# Antibody side chains at the surface of an archaeal exosome subunit

The target was a protein annotated as an exosome subunit from an unclassified Candidatus Bathyarchaeota, and its sequence may represent a single domain. The binding site lay mainly on helices and adjoining loops, where acidic and hydrophobic side chains sat close together. The binder was an antibody Fv.

Target sequence: MGKVPIAYIEIGVFAHATEDEEKVLEAARSLIPKEHLENVTFKKRRLKGDYGNPITFFKTKIRDIQVIEGIVENLSLNLSQDDKERVLREFDLRLDKGSLYIRLDKQLALKKNLRLCRSDPLHVKIRFKAKKAQKVAEICRQVGIIP

Starting design: VH: QVQLPESGPRLVKPSETLSLTCSVSGESIIAGNKRWTWIRQHPGKGLEWIGNIHVVFGAKYSPSLKTRLTISIDTSKNQFYLRLNSATAADTAVYYCARIQKILLKDTNGPIIKIVWGQGTTVTVSS VL: DIVMTQSPLSLPVTPGEPASISCRSSQSLLDSDGYSFRDWYLQKPGQSPQLLIYLISKRASGVPDRFSGSGSGTYFTLKISRVEAEDVGVYYCMQLYGYSLTFGQGTKVEIK

Computed backbone of the complex, before any changes:
């Protein structure tokens, strides 16, 4: 059971004052296998933006290996080949001490179209048990999220 | 071209362990997001899924066989294995190895399941 | 546990006649990515199973248009508009959920 090399996944997303919070939360929930959604809770935080405007942040941390497998499978299946190649090209920029950061378009995620995005993204952090980039890249290839 | 030959003893005595090997050729067993799978077919009966293994996420087993079943993988030999303990006559079957993969195609309304089948090997459990 | 119930189990046919095989799943399940993986396979004598229909209704490459699939919810059907002698064998429905496969019992189609 403890042989899987991924420790946890975090998913986070911001909902701005002009957005429907439930739709934004649904984008983050769409990454999670439907049979496990009842056991996944997003924590909600009320924040203030740069001009004092209200912002809601939704975040979950997932340690259940069956849920982790489903999230990784979703990434493997639905990321384009070009985006997988971009994650590999930018691997050192996306990896920090065993955590891989992937930012996705939150609107497209609802349609099972996972695209890398830097503007107002759906945040995915994959925490690996290994910290060396070479080892993390090997695991990422074995699960199919890079080429 | 991917090939999945099965090998192992064709005759197993009751109470002994049924052991089979699938030797994967034409691709690396560690590449991509694939499930390396065992399926069997009893004489004159239908197909029964036994279980599968993922290189990273481990094995999944049929509930009816789980207590006697181990599926393992050796990435250095490009092989995966079936071990079924305490064999009985009910375990007599043709055993297939297979590769299961979800593939997203441009022209479909969603992903498809692609299965590459081995040729099958007959195992008889008899005294 | 998911149970797939296939009907009929034996289907003797005269060449040129239509045939219909049904499959019922005990549960209407979507996989973790929200898709319903329900396929039809044909196993001809002495061969490994071969794919006919995937995603309920789509024909695999090289499958004649006399084969069609339909269904929704827990129920799906394979139809052969005019059976030919080469269509003999055992037909299986299959469902995949969380990489667990469930097969129907099989329908043996044979010329009477």
């Amino acid at each position: 059971m403890g042989k899987v090399p991924i420790a946890y996944i975090e998913i986070g997303v911001f909902a701005h004052a002009t957005e429907d919070e439930e739709k934004v939360l649904e984008a983050a929930r769409s990454l999670i296998p439907k049979e496990h959604l009842e056991n996944v809770t997003f924590k909600k935080r009320r924040l203030k933006g740069d001009y004092g405007n209200p912002i809601t942040f939704f975040k979950t941390k997932i340690r259940d290996i069956q849920v982790i497998e489903g999230i990784v499978e979703n990434l493997s299946l639905n990321l384009s080949q070009d985006d997988k190649e971009r994650v590999l090209r930018e691997f050192d920029l996306r990896l920090d001490k065993g955590s891989l950061y992937i930012r996705l378009d939150k609107q497209l995620a609802l349609k099972k179209n996972l695209r890398l995005c830097r503007s107002d993204p759906l945040h995915v952090k994959i925490r690996f048990k290994a910290k060396k980039a070479q080892k993390v890249a090997e695991i990422c290839r074995q699960v199919g999220i890079i080429p | 071209q991917v090939q999945l030959p099965e090998s192992g003893p064709r005759l197993v005595k009751p109470s002994e362990t049924l052991s089979l090997t699938c030797s994967v050729s034409g691709e690396s067993i560690i590449a991509g997001n694939k499930r390396w799978t065992w399926i069997r077919q009893h004489p004159g009966k239908g197909l029964e899924w036994i279980g599968n293994i993922h290189v990273v996420f481990g094995a999944k087993y049929s509930p009816s066989l789980k207590t006697r079943l181990t599926i393992s993988i050796d990435t250095s030999k490009n092989q995966f294995y079936l071990r079924l303990n305490s064999a009985t006559a009910a375990d007599t079957a043709v055993y297939y190895c297979a590769r299961i993969q979800k593939i997203l195609l441009k022209d479909t309304n969603g992903p498809i399941i692609k299965i590459v089948w081995g040729q099958g090997t007959t195992v008889t459990v008899s005294s | 546990d998911i149970v797939m119930t296939q009907s009929p189990l034996s289907l003797p046919v005269t060449p040129g006649e239509p045939a219909s095989i049904s499959c019922r799943s005990s549960q209407s399940l979507l996989d973790s990515d929200g898709y319903s993986f329900r396929d039809w396979y044909l196993q001809k004598p002495g061969q490994s199973p071969q794919l006919l229909i995937y995603l309920i209704s789509k024909r695999a490459s090289g499958v004649p248009d006399r084969f069609s699939g339909s269904g929704s919810g827990t129920y799906f059907t394979l139809k052969i508009s005019r059976v030919e002698a080469e269509d003999v064998g055992v037909y299986y429905c299959m469902q995949l959920y969380g990489y667990s496969l469930t097969f129907g019992q099989g329908t043996k189609v044979e010329i009477k």

Residues are numbered sequentially along each chain, without an antibody numbering scheme. All structures and binding outcomes here came from computation, not experiment. Each trial altered the template, meaning the best design up to that point, and was compared with it.

## 1. Heavy-chain R35N + light-chain D31N

Heavy-chain Arg35 formed a salt bridge with target Glu69, while light-chain Asp31 lay near the like charge of target Glu73. Against the template, these changes were predicted to leave binding about the same, and they were not kept. Asn35 made no stable contact, and Asn31 grazed target Lys34. Relief of repulsion may have offset the lost salt bridge.

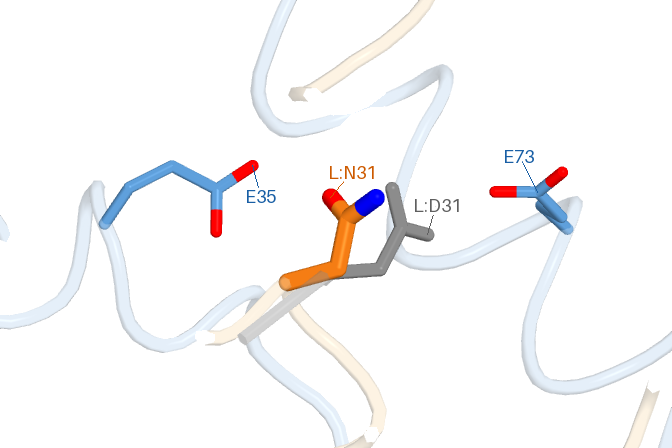
Light-chain D31N near target Glu35 and Glu73, with the old side chain gray, the new one orange and target residues blue. In every panel, a dashed line is a polar contact in that particular model; the text follows the consensus of the predictions, so the two can differ.

## 2. Heavy-chain K102S + L104I

In CDR-H3, Lys102 lay against target Glu73 in a salt bridge, and Leu104 brushed target Leu77 and Asn78. With these changes in place, the target was predicted to be engaged far worse than by the template. The complex could not be modelled reliably, so the loss of charge could not be separated from the altered branching at position 104.

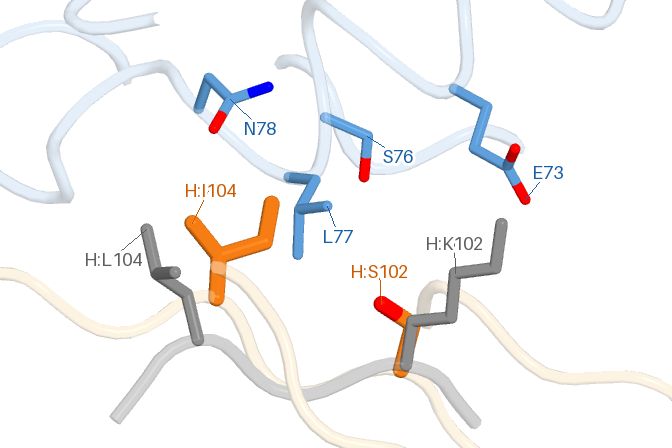
Heavy-chain K102S + L104I near target Glu73, Leu77 and Asn78, overlaid on the template's pose.

## 3. Light-chain S32K + Y97V

Ser32 touched target Pro33 and hydrogen-bonded to target Glu73, while Tyr97 rested on target Glu35. Predicted binding held roughly steady, and the template was retained. Val97 had no lasting contact, but Lys32 now lay against Glu35, so one contact with this glutamate may have replaced another.

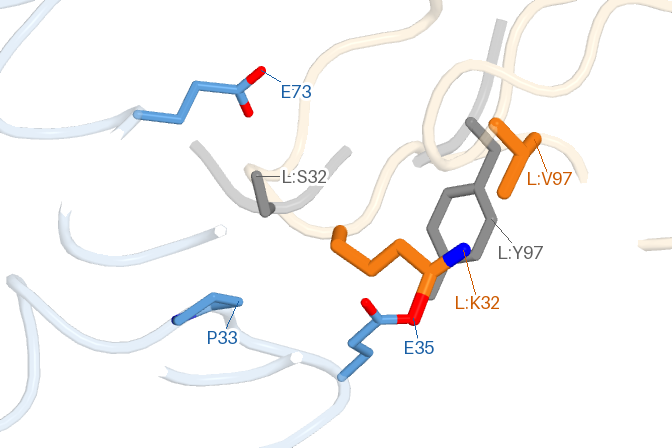
Light-chain S32K + Y97V beside target Pro33, Glu35 and Glu73.

## 4. Heavy-chain K60F + light-chain L30R

Heavy-chain Lys60 lightly touched target Glu69, and light-chain Leu30 had no stable contact. The pair weakened predicted binding. Phe60 only skimmed target Gln66 and Glu69, Arg30 found no partner, and light-chain Ser32 and Tyr99 lost their hydrogen bonds to target Glu73. Those losses, or the removal of a positive charge beside Glu69, may have been responsible.

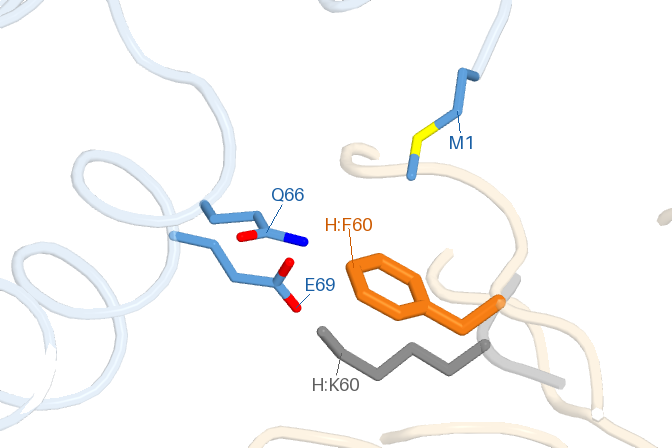
Heavy-chain K60F near target Met1, Gln66 and Glu69.

## 5. Heavy-chain H54D + V56Y

In CDR-H2, His54 rested on target Val143, and Val56 fitted against target Pro5, Gln142 and Val143. These changes were predicted to make a far poorer binder than the template, with no dependable binding orientation. A carboxylate would be costly to bury against valine, and tyrosine may have been too large for the space.

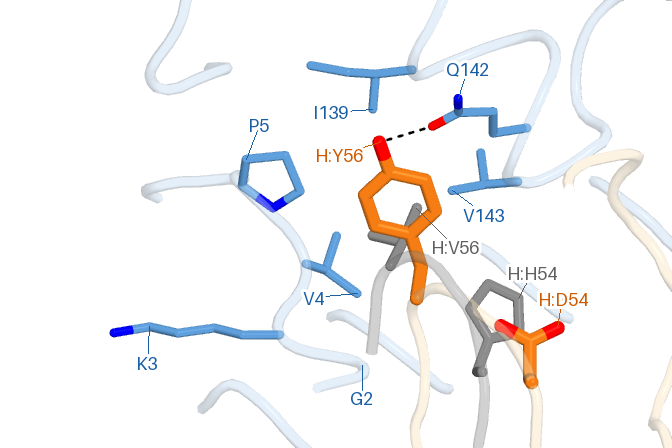
Heavy-chain H54D + V56Y beside target Pro5, Gln142 and Val143.

## 6. Heavy-chain N109R + light-chain S36D

Neither heavy-chain Asn109 nor light-chain Ser36 made steady contact with the target. With both replaced, modelled engagement was better, and this design became the template.

The new residues also stayed clear of the target. Heavy-chain Asn33, however, gained hydrogen bonds to target Glu73, Ser76 and the Val143 backbone, while heavy-chain Lys102 and light-chain Ser32 lost their bonds to Glu73. The benefit was presumably indirect, perhaps through loop positioning.

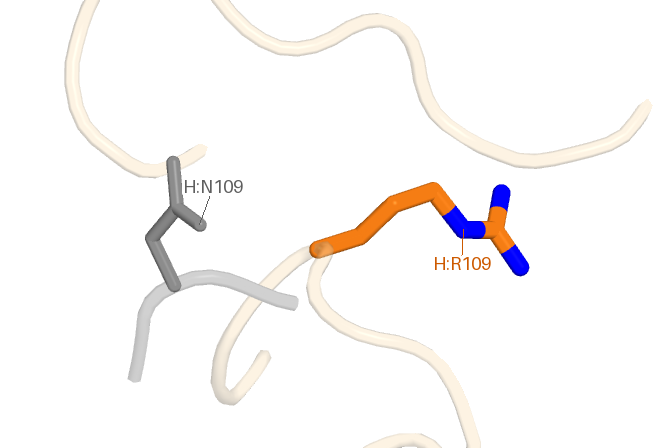
Heavy-chain N109R, with the earlier binder overlaid on the new pose and no target residue near enough to draw.

## 7. Heavy-chain N33D + V56L

Asn33 hydrogen-bonded to target Glu73, Ser76 and the Val143 backbone, and Val56 sat against target Pro5, Gln142 and Val143. Predicted binding deteriorated sharply, and the Fv could not be placed with confidence. Aspartate lacks asparagine's hydrogen-bond donor and would face the negative charge of Glu73. Leucine may also have crowded the space that valine filled.

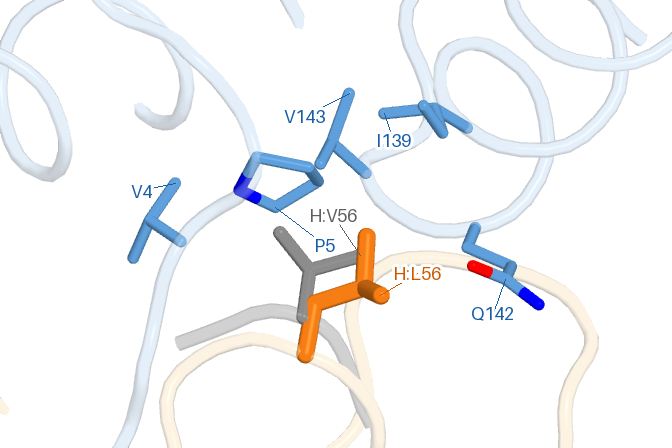
Heavy-chain V56L near target Pro5, Gln142 and Val143.

## 8. Heavy-chain N33K + light-chain Y35V

Heavy-chain Asn33 bridged target Glu73, Ser76 and Val143, while light-chain Tyr35 lay on target Leu77. The changes greatly weakened predicted binding. Lys33 touched target Gly144 and approached the like charge of target Lys84, Val35 made no steady contact, and heavy-chain Arg35 lost a salt bridge to Glu73. Repulsion and the loss of packing on Leu77 were both plausible causes.

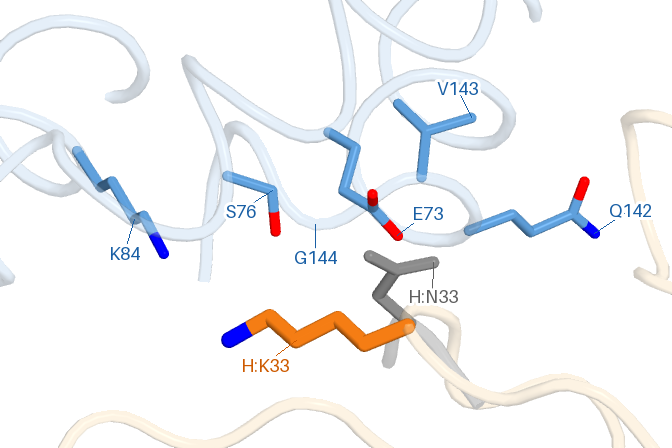
Heavy-chain N33K among target Glu73, Ser76, Lys84, Val143 and Gly144.

## 9. Heavy-chain G32Y + N33R

Gly32 grazed target Arg141 and Gln142, next to Asn33 and its hydrogen bonds. Against the template, the pair was predicted to give a much poorer binder, for which no trustworthy complex emerged. Tyrosine may have obstructed the loop's close approach. Every charged residue tried at position 33 had now fared badly, although always alongside another change.

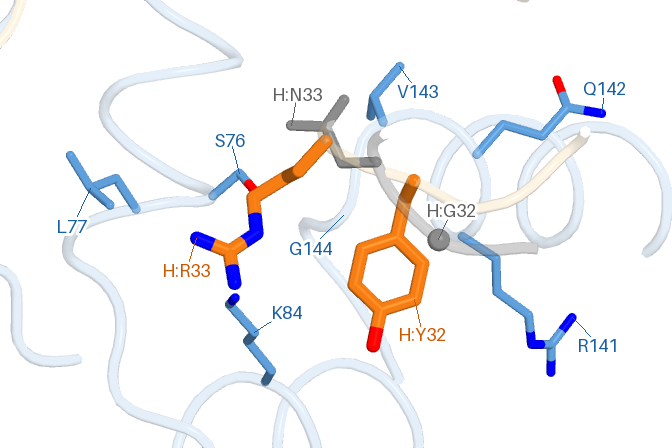
Heavy-chain G32Y + N33R near target Ser76, Lys84, Arg141, Gln142 and Val143.

## 10. Heavy-chain H54V + L104F

His54 hydrogen-bonded to the backbone of target Gln142 and rested on target Val143, while Leu104 just reached target Leu77. With these changes, predicted engagement was far worse, and the binding orientation was uncertain. Valine, like the earlier aspartate, could not reproduce histidine's ring or donate a side-chain hydrogen bond. The bulk of Phe104 may have contributed as well.

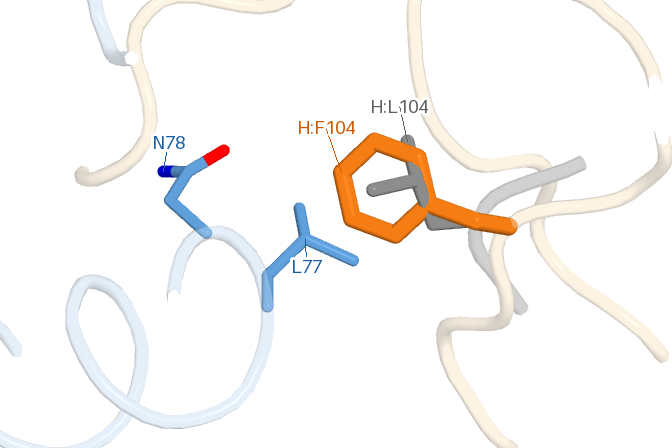
Heavy-chain L104F near target Leu77 and Asn78, overlaid on the template's pose.

## 11. Heavy-chain K106R + light-chain S32Y

Heavy-chain Lys106 had no stable contact, and light-chain Ser32 touched target Pro33 and Gly70. Predicted binding improved, and both changes were carried forward. Arg106 remained away from the target, while Tyr32 kept serine's partners. An aromatic ring could cover proline and glycine more fully, but the unchanged contacts left the cause unsettled.

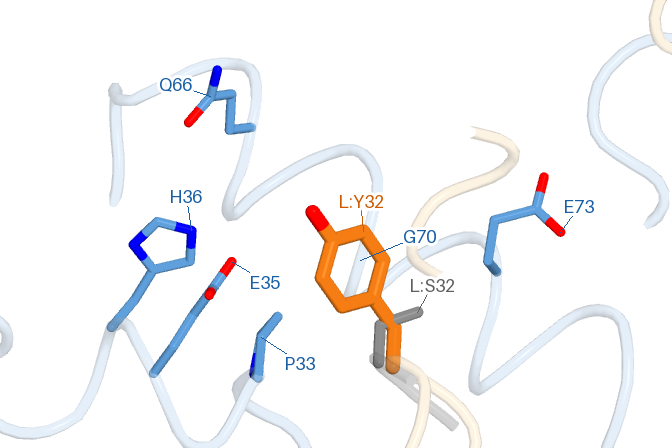
Light-chain S32Y beside target Pro33, Gly70 and Glu73.

## 12. Heavy-chain I30T + A31R

Ile30 brushed target Glu138 and Gln142, and Ala31 made no steady contact. The pair markedly weakened computed binding. Thr30 grazed target Arg141 and Gln142, while Arg31 lay against Arg141 despite their like charges. Heavy-chain Gly32 gained a backbone hydrogen bond to Arg141, but heavy-chain Asn33 lost its bond to target Val143, as did light-chain Asp33 to target Asn78. CDR-H1 may have shifted unfavorably, though neither change could be singled out.

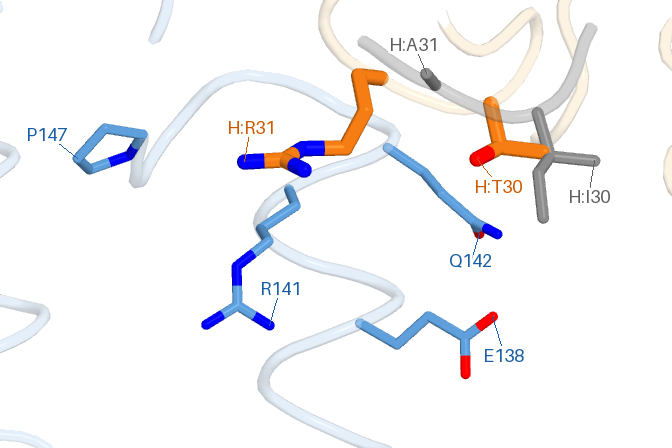
Heavy-chain I30T + A31R near target Glu138, Arg141, Gln142 and Pro147.

## 13. Heavy-chain R35G + V55E + light-chain G34Y + Y35P

Heavy-chain Arg35 formed salt bridges with target Glu69 and Glu73, and Val55 touched target Gln142. Light-chain Gly34 skimmed target Lys112, and Tyr35 covered target Leu77. The changes were predicted to leave a far poorer binder, with no reliable placement. Charge pairing and packing were removed together, and replacing glycine while introducing proline may have distorted CDR-L1.

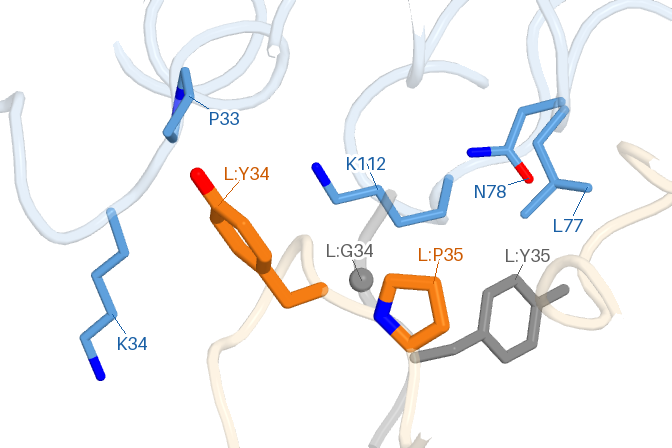
Light-chain G34Y + Y35P near target Leu77, Asn78 and Lys112, overlaid on the template's pose.

## 14. Light-chain D33N + Y35D

Both Asp33 and Tyr35 lay against target Leu77, and the Asp33 backbone hydrogen-bonded to target Asn78. With them replaced, the target was predicted to be engaged much less well. Light-chain Asn33 bonded to target Asn74 instead, Asp35 had no steady partner, and heavy-chain Asn33 lost its hydrogen bonds. Heavy-chain Leu104 gained packing on Leu77, apparently without compensating. Every variant lacking Tyr35 had done poorly, suggesting that its ring mattered.

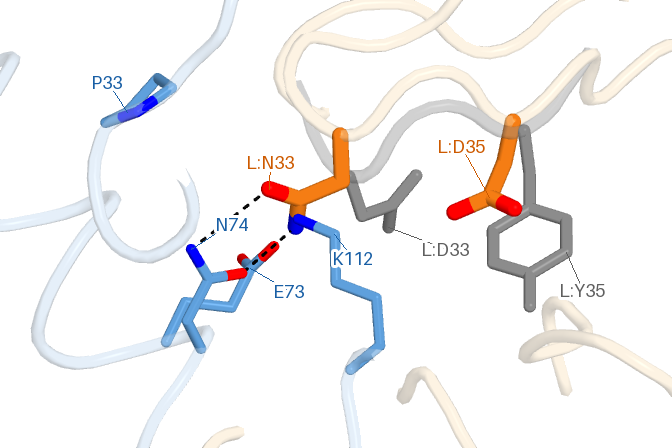
Light-chain D33N + Y35D near target Glu73, Asn74 and Lys112, with the template overlaid on the new pose.

## 15. Heavy-chain G32S + light-chain Y32I + D33N + Y97R

Heavy-chain Gly32 grazed target Arg141 and Gln142. In the light chain, Tyr32 covered target Pro33 and Gly70, Asp33 engaged target Leu77 and Asn78, and Tyr97 hydrogen-bonded to target Glu35. Predicted binding deteriorated.

Heavy-chain Ser32 rested on Gln142, Ile32 kept Pro33 and made a backbone bond to target Lys34, and Arg97 formed a salt bridge with Glu35. However, light-chain Asn33 made only glancing contacts, and heavy-chain Asn33 lost its bonds to target Glu73 and Val143. These losses probably outweighed the gains.

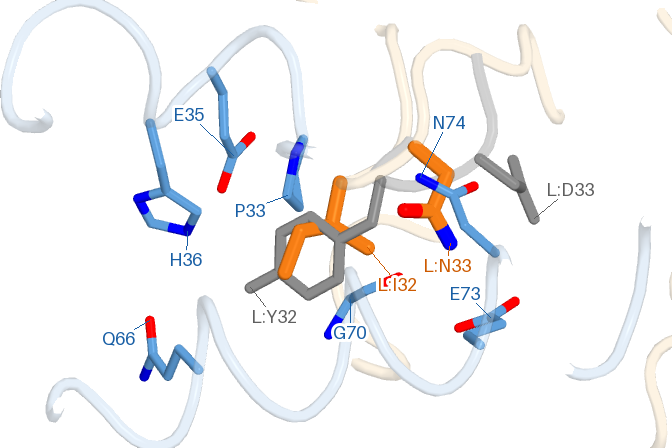
Light-chain Y32I + D33N near target Pro33, Gly70, Glu73 and Asn74, with the template overlaid on the new pose.

## 16. Heavy-chain A31R + N33M + light-chain D33M + Y99W

Heavy-chain Ala31 had no stable contact, and Asn33 hydrogen-bonded to target Glu73, Ser76 and Val143. Light-chain Asp33 engaged target Leu77 and Asn78, and Tyr99 lay against Glu73 and hydrogen-bonded to it. Together the changes strengthened predicted binding, and the design became the template.

Heavy-chain Met33 packed against target Val72, Glu73 and Val143, while neighboring Gly32 gained backbone bonds to target Arg141 and Gln142. Arg31 bonded to the backbone of target Pro147, although it still lay near Arg141, so that proximity alone was unlikely to explain trial 12. Light-chain Met33 covered Leu77 and Asn78 and made a backbone bond to target Lys112, and Trp99 preserved tyrosine's interactions. Flexible, uncharged methionines plausibly suited these partly hydrophobic surfaces.

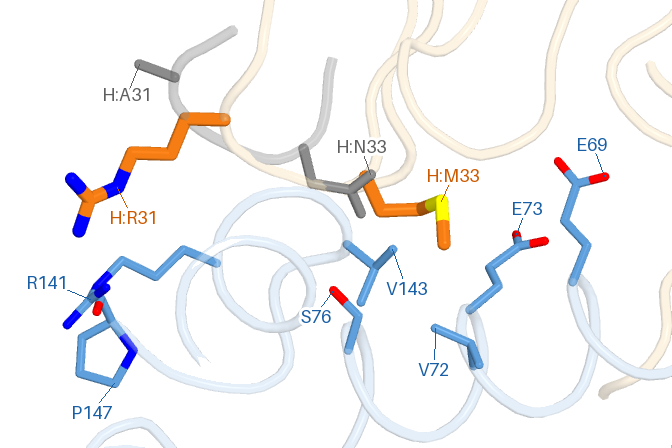
Heavy-chain A31R + N33M near target Val72, Glu73, Arg141, Val143 and Pro147.

## 17. Heavy-chain M33N + light-chain W99Y

Heavy-chain Met33 lay against target Val72, Glu73 and Val143, and light-chain Trp99 both touched and hydrogen-bonded to Glu73. Against the template, these reversions were predicted to give a poorer binder. Asn33 rested only on target Ser76, and heavy-chain Gly32 and His54 lost their bonds to the target Gln142 backbone. Tyr99 kept the Glu73 bond, making lost methionine packing the likelier explanation, although the changes were not tested separately.

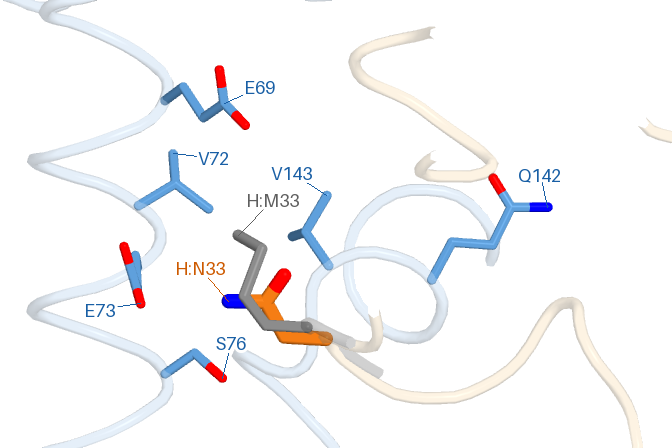
Heavy-chain M33N among target Val72, Glu73, Ser76, Gln142 and Val143.

## What the target wants from a binder

The best design came from trial 16. It had a confidently modelled interface and was predicted to bind far better than the start, carrying heavy-chain A31R + N33M + K106R + N109R and light-chain S32Y + D33M + S36D + Y99W.

Final design: VH: QVQLPESGPRLVKPSETLSLTCSVSGESIIRGMKRWTWIRQHPGKGLEWIGNIHVVFGAKYSPSLKTRLTISIDTSKNQFYLRLNSATAADTAVYYCARIQKILLRDTRGPIIKIVWGQGTTVTVSS VL: DIVMTQSPLSLPVTPGEPASISCRSSQSLLDYMGYDFRDWYLQKPGQSPQLLIYLISKRASGVPDRFSGSGSGTYFTLKISRVEAEDVGVYYCMQLYGWSLTFGQGTKVEIK

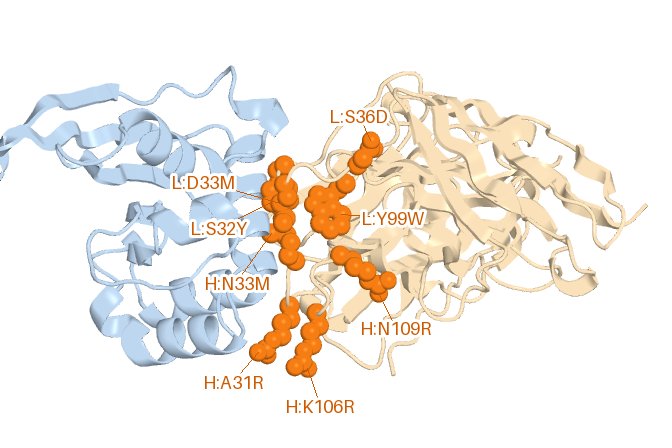
The final complex, with the target pale blue, the binder pale orange and side chains that differ from the start as orange spheres.

The predictions favored close, largely hydrophobic packing around target Val143. Heavy-chain Met33, His54, Val56 and Phe57 all met this residue, and Phe57, which was never varied, also reached target Val4, Ile65, Glu69 and Val72. Heavy-chain Gly32 and His54 added hydrogen bonds to the adjacent target backbone.

At target Glu69 and Glu73, the favored design offered positive charges and a hydrogen-bond donor. Heavy-chain Arg35 and Lys60 paired with Glu69, while heavy-chain Lys102 and light-chain Trp99 engaged Glu73, although individual salt bridges could be lost without a net penalty. Target Leu77 was covered by nonpolar light-chain Met33 and heavy-chain Leu104, and target Pro33 by aromatic light-chain Tyr32.

Because changes always came in groups, the cautions remain inferences. The predictions disfavored designs with a charge at heavy-chain position 33, a larger residue at heavy-chain 32 or 56, or a replacement for heavy-chain His54, heavy-chain Leu104 or light-chain Tyr35.